Student: What surface does this minibinder cover on its target, the Mll8095 protein from Hyphomicrobiales?

Target: MEIGTMQGTIAFLCAVSLGSAAQADALSDSRGTWMRDDGNAKVSIAPCGQQLCATNLWIGDTSKGEQVGDMLIMTLRPASQGMLAGKAYDPKRNRTYSMTLTVKKGGLTTRGCIGAGLICKSVRWTPAK

Starting binder: DFGEVTDKEEIEEVLEFLEDVKEQLPEFWNYFGGDDDEEEEYKEAKEFLEELEKKFKEKLKKQ

In silico complex, binder last:
Amino acid sequence: MEIGTMQGTIAFLCAVSLGSAAQADALSDSRGTWMRDDGNAKVSIAPCGQQLCATNLWIGDTSKGEQVGDMLIMTLRPASQGMLAGKAYDPKRNRTYSMTLTVKKGGLTTRGCIGAGLICKSVRWTPAK
Amino acid sequence: DFGEVTDKEEIEEVLEFLEDVKEQLPEFWNYFGGDDDEEEEYKEAKEFLEELEKKFKEKLKKQ
Repeated sequence: MEIGTMQGTIAFLCAVSLGSAAQADALSDSRGTWMRDDGNAKVSIAPCGQQLCATNLWIGDTSKGEQVGDMLIMTLRPASQGMLAGKAYDPKRNRTYSMTLTVKKGGLTTRGCIGAGLICKSVRWTPAK
Repeated sequence: DFGEVTDKEEIEEVLEFLEDVKEQLPEFWNYFGGDDDEEEEYKEAKEFLEELEKKFKEKLKKQ
């Protein structure tokens, strides 16, 4: 229990360096089916070429213009632990937003921005199906 | 950042930029999951843009 235990602690510090690899998991962990916290949208996030696409699978209230099949084309790269950052293109409206996507245990947070980050909005999602 | 802008041409460019952001705001808010329950946050964003616009219009008058 002596000095050999302390050498095992040094090996633990090397394992802390491996914690940086968790950033690569955000791309993988963002895939799947997600329900928006307002209960009005279910989306699929999946690869589309070298990008990610969020496609509306189900929309409860369509009166405000959200429809099944609508797609957001996301060009995202790892930015920090659990976070992807980049651009999101809405082809239906021909608008590009800046976006971050943060993956944590049990959830996903998307943050879209306009005006070079002057106005932003965050939305939470939970796993579905 | 905005507080350091004093040149008339730059002030006019900021005002045009703010007008474009204001035009985008309602649709952006709706499509990023905004609903009626978030009216306070939307109002705060709108007032923020209007306050910035007012400040730059006042700077322009000092030119």

Tutor: Mostly strands. The binder's first helix lies over target Tyr97 and Gly112 to Ile114, and its second covers Leu118 and Ile119. Target Lys64, Arg93, Arg95 and Lys121 add positive charges. These structures and binding effects, however plausible, are computed rather than measured. Each round is compared with the reference, the best design so far.

Student: Tell me if replacing binder Phe28 with Ile compromises binding.

Tutor: Yes, predicted binding is compromised. The ring rests against target Tyr97, Gly112 to Ile114, Cys120 and Lys121. Ile keeps only Gly112 to Ile114, so it is probably too short to span the site.

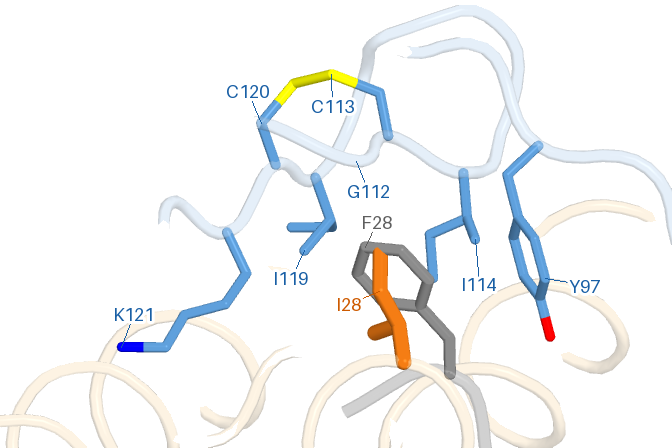
Phe28 to Ile near target Tyr97 and Ile114, with the old side chain gray, the new one orange and target residues blue. The close-ups each come from a single predicted structure, whose polar contacts are dashed; the description keeps to bonds found in a majority of the models.

Student: Does Phe32 to Met impair binding?

Tutor: No, it improves predicted binding and enters the reference. Met keeps target Gly112 and Lys121, gives up Tyr97 and Met99, and reaches Val123. A flexible nonpolar chain may settle here more easily than a rigid ring.

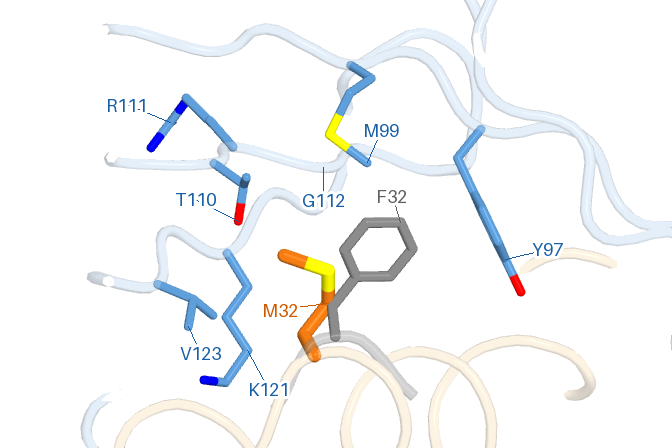
Phe32 to Met among target Tyr97, Gly112, Lys121 and Val123.

Student: Would you expect Phe28 to Tyr with Glu38 to Tyr to help engage the target?

Tutor: No, the pair should hinder engagement. Tyr28 hydrogen-bonds to the backbone of target Gly112 and Lys121 but leaves Cys113. Tyr38 only grazes Lys121, where Glu made a salt bridge. Either replacement could be responsible.

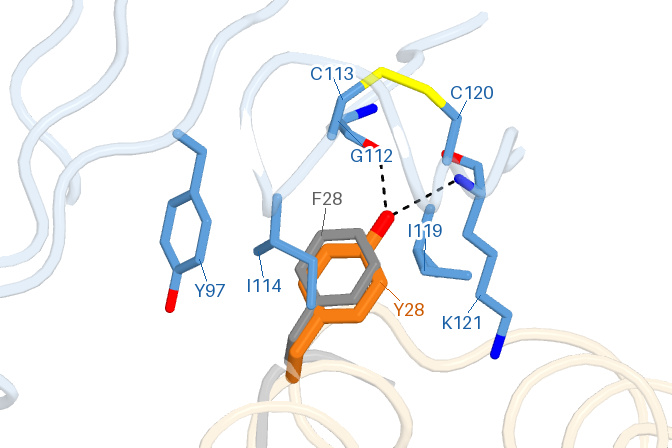
Phe28 to Tyr near target Tyr97, Gly112 and Lys121.

Student: If the reference acquires Phe28 to His, which way does binding move?

Tutor: Sharply downward, the prediction says. His keeps most of Phe's neighbors and hydrogen-bonds to the target's Gly112 backbone, but loses Lys121. Binder Glu27 also loses its salt bridge to target Arg93. Burying a more polar ring probably costs more than the new bond repays.

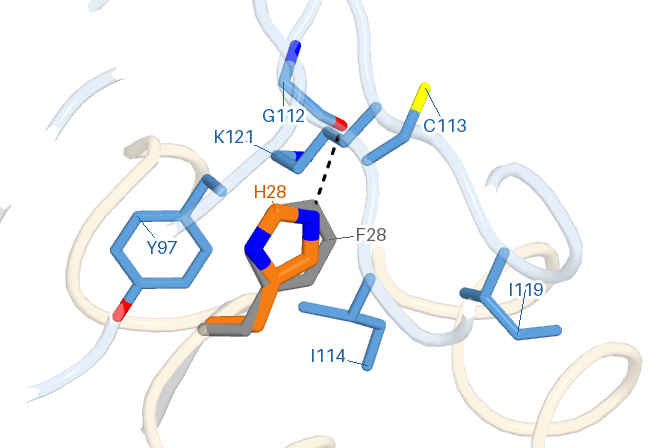
Phe28 to His near target Tyr97, Gly112 and Ile114.

Student: How would Asn30 to Arg with Leu49 to Tyr change the interaction?

Tutor: It is predicted to weaken it greatly. Arg30 still touches target Lys64, but loses Asn's hydrogen bond to that backbone and brings like charges together. In the second helix, Tyr49 gives up Leu's hold on target Leu118 and Ile119. Both could contribute.

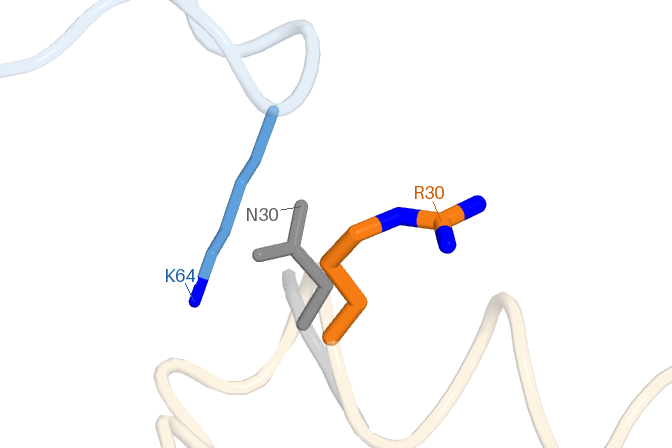
Asn30 to Arg beside target Lys64.

Student: True or false: Glu38 to Pro would favor binding.

Tutor: False; predicted binding is about the same, and the reference stands. This loop position loses its salt bridge to target Lys121, while binder Trp29 gains a backbone hydrogen bond to that lysine. The bridge seems dispensable.

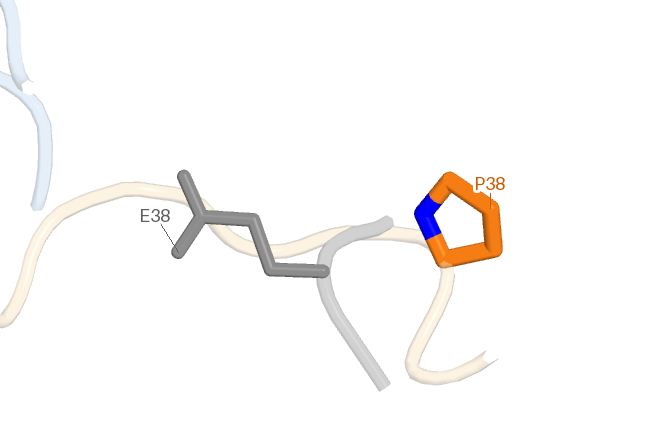
Glu38 to Pro, with the old binder laid onto the new pose and no target residue near enough to draw.

Student: Tell me if Phe48 to Tyr with Glu51 to Asp compromises binding.

Tutor: No, modelled binding is intact, without a gain worth keeping. Either ring leans on target Leu118, and neither acid at 51 has a steady target partner.

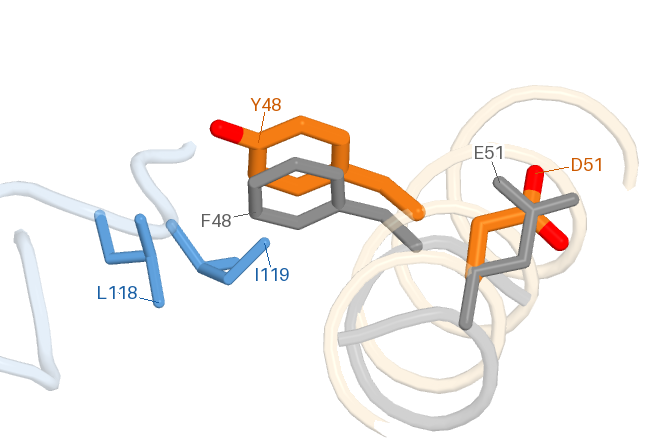
Phe48 to Tyr and Glu51 to Asp, with target Leu118 and Ile119.

Student: Does Glu27 to Asp with Asp35 to Gly impair binding?

Tutor: No, predicted binding improves, and both join the reference. Asp27 touches target Arg93 without Glu's salt bridge, and Gly35 brushes Lys121 from a loop position that had no steady contact. Binder Tyr31 shifts from target Leu72 to Gly65 and Glu66, and Met32 trades Gly112 and Lys121 for Tyr97. The helix may sit better, but neither replacement can take the credit alone.

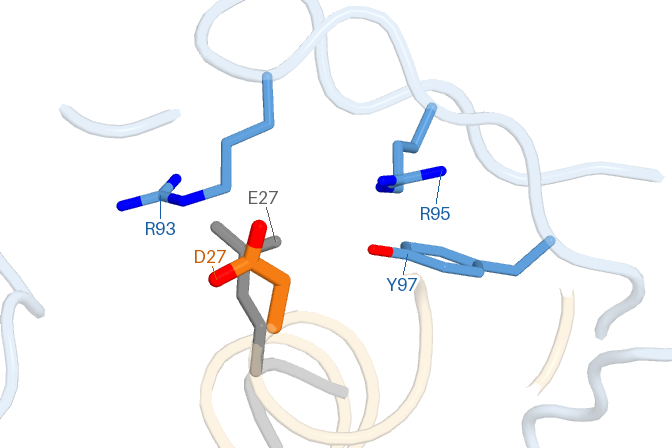
Glu27 to Asp near target Arg93, Arg95 and Tyr97.

Student: Would you expect Phe17 to Leu with Asp36 to Glu to help?

Tutor: No, they should hinder binding. Leu17 meets target Gly115 as Phe did, but Glu36 loses Asp's salt bridge to target Lys64. That suggests the acid's length matters, though the effects aren't separated.

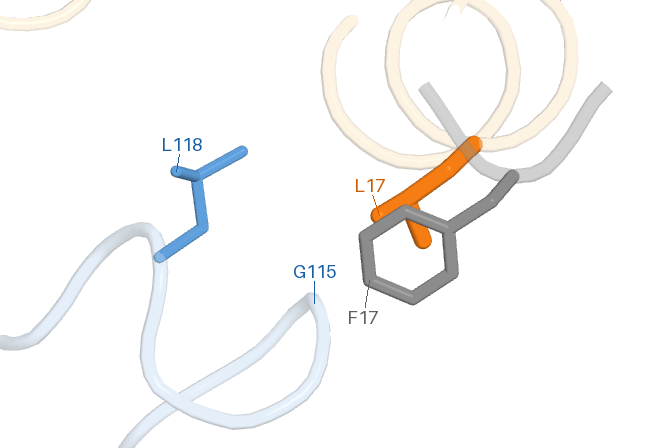
Phe17 to Leu near target Gly115 and Leu118.

Student: Suppose the reference acquires Phe28 to Asn and Asp36 to Ser. Where does binding go?

Tutor: Far downward, by prediction. Of the ring's broad footprint, small polar Asn keeps only target Ile114, and uncharged Ser36 loses the Lys64 bridge. New salt bridges to target Arg95 and Lys121 apparently cannot compensate.

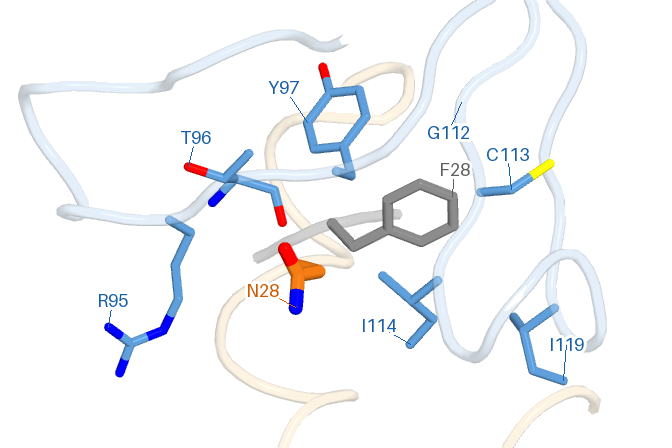
Phe28 to Asn near target Tyr97, Gly112 and Ile114.

Student: How would Gln24 to His with Asp27 to Asn change the interaction?

Tutor: It would likely weaken it. His24 keeps target Arg95 but loses Gln's contact with Ile114. Asn27 still touches target Arg93, but lacks a charge to complement the nearby arginines. Either could matter.

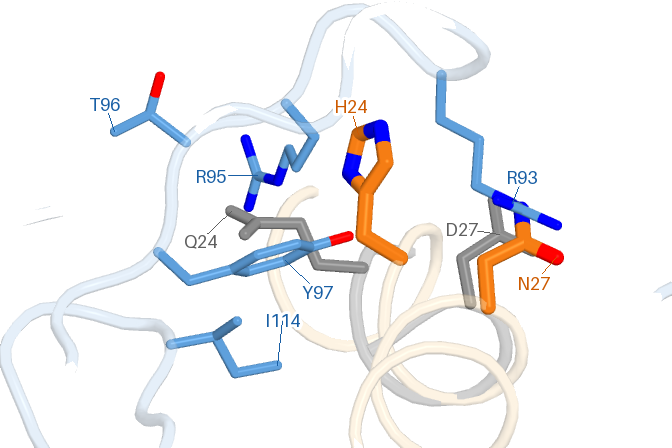
Gln24 to His and Asp27 to Asn near target Arg93, Arg95 and Ile114.

Student: True or false: Phe17 to His would favor binding.

Tutor: True in the model, and it is carried forward. His only skims target Gly115, where Phe rested, while binder Asp27 gains a salt bridge to target Arg95 and Met32 regains Gly112. The benefit may be indirect, since His's own contacts don't explain it.

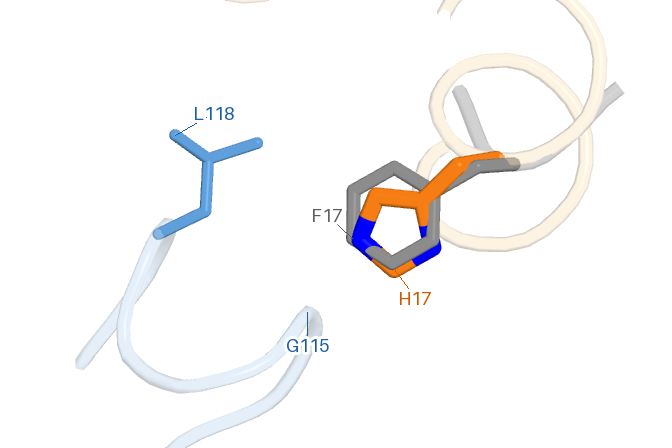
Phe17 to His near target Gly115 and Leu118.

Student: Tell me if Asp27 to Gln with Phe28 to Tyr compromises binding.

Tutor: Yes, predicted binding suffers badly. Gln27 trades the salt bridge with target Arg95 for contact with Arg93. Tyr28 again bonds to the Gly112 and Lys121 backbone, but leaves Ile119 and Cys120. Lost charge and a crowded hydroxyl are both plausible causes.

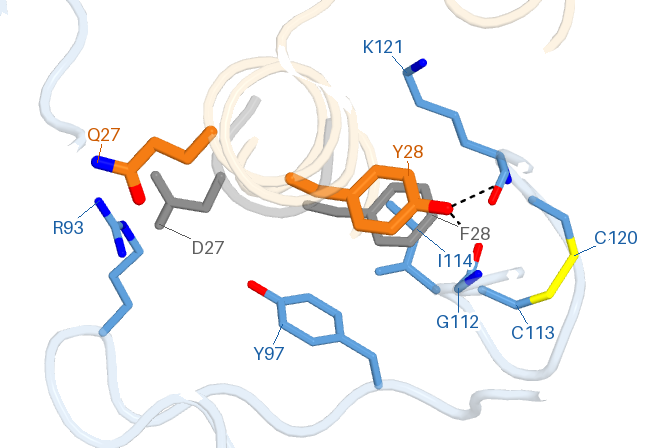
Asp27 to Gln and Phe28 to Tyr near target Arg93, Tyr97 and Gly112.

Student: Does Asn30 to Asp impair binding?

Tutor: Yes, severely, according to the prediction. Asn lightly touches target Lys64 and Glu66, whereas Asp just grazes Arg93. Binder Tyr31 also loses its hold on the target's Lys64 to Glu66 loop. A charge may be unwelcome beside this loop, which carries both signs.

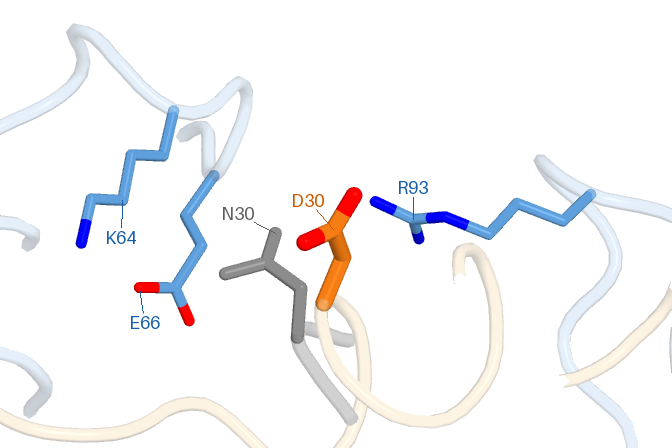
Asn30 to Asp near target Lys64, Glu66 and Arg93.

Student: Would you expect Tyr31 to Ser to help?

Tutor: No, predicted engagement is essentially unchanged, so Tyr stays. Tyr bonds to the target's Lys64 backbone and lies against Gly65, Glu66 and Arg93. Ser instead hydrogen-bonds to Asp90 and Tyr97, apparently an even trade.

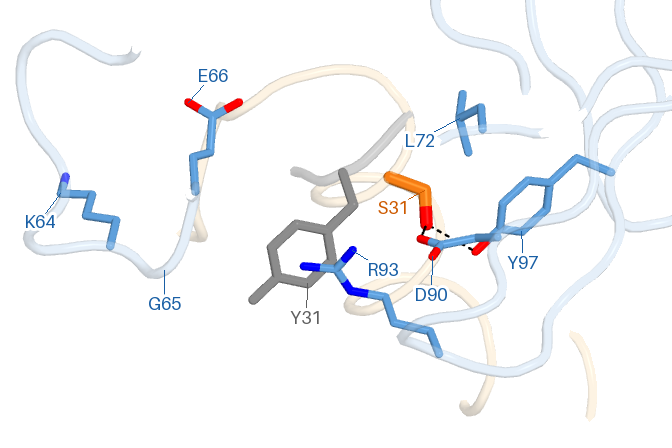
Tyr31 to Ser among target Lys64, Glu66, Asp90 and Tyr97.

Student: If the reference acquires Leu49 to Ile, which way does binding move?

Tutor: Probably nowhere, so Leu stays. Ile keeps target Ile119 and releases Leu118, which binder Val21 picks up. That nonpolar patch remains covered.

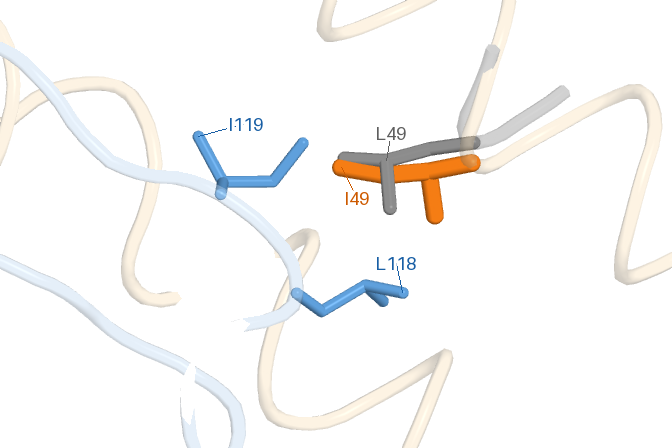
Leu49 to Ile beside target Leu118 and Ile119.

Student: How would Met32 to Tyr change the interaction?

Tutor: It is expected to weaken it. Tyr swaps target Tyr97 for Val123 and hydrogen-bonds to Thr110 and the backbone through Gly112, while binder Gly33 loses its backbone bond to Lys121. As with Phe, a rigid ring seems to fit less well than Met.

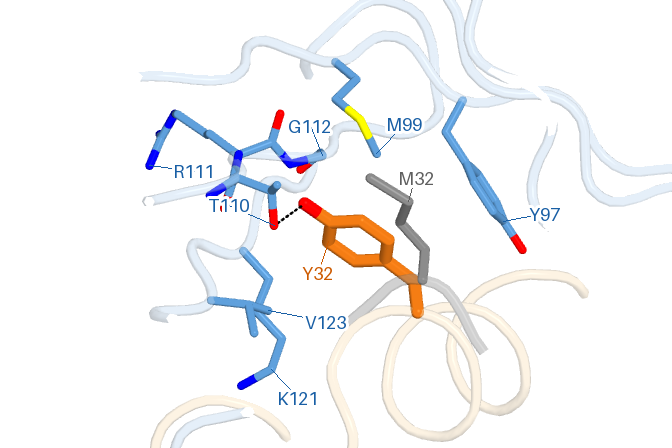
Met32 to Tyr near target Tyr97, Thr110, Gly112 and Val123.

Student: Which design is best overall?

Tutor: The one carrying Phe17 to His, Glu27 to Asp, Phe32 to Met and Asp35 to Gly. It is predicted to bind far better than the start, with a confidently modelled interface.

Final binder: DFGEVTDKEEIEEVLEHLEDVKEQLPDFWNYMGGGDDEEEEYKEAKEFLEELEKKFKEKLKKQ

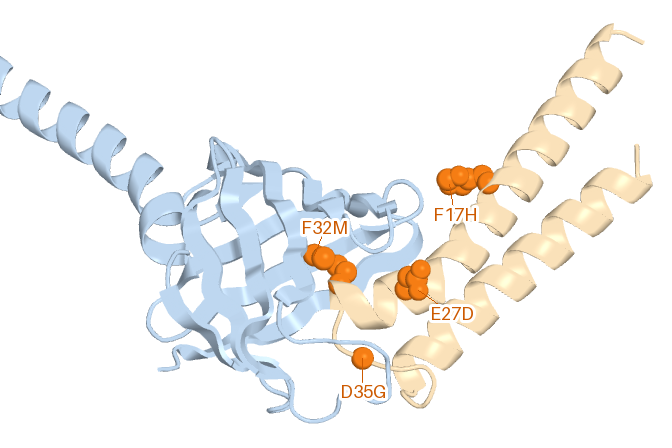
The final complex, with the target pale blue, the binder pale orange and side chains that differ from the start as orange spheres.

Student: What does this target want from a binder?

Tutor: The predictions favor Phe at binder position 28, spread across target Tyr97, Gly112 to Ile114 and Ile119 to Lys121, with flexible, nonpolar Met at 32. Val21, Gln24 and Leu25 cover target Ile114, and the second helix covers Leu118 and Ile119, with Leu or Ile at 49. Asp27 and Asp36 pair with target Arg95 and Lys64, though replacements there always come with another change. His is preferred to Phe at 17, and neutral Asn suits 30, while 31 and 38 tolerate very different side chains.

The predictions argue against smaller or more polar residues at 28, aromatic rings at 32 and an acid at 30. At 28 and 32, extra hydrogen bonds do not appear to make up for a poorer nonpolar fit.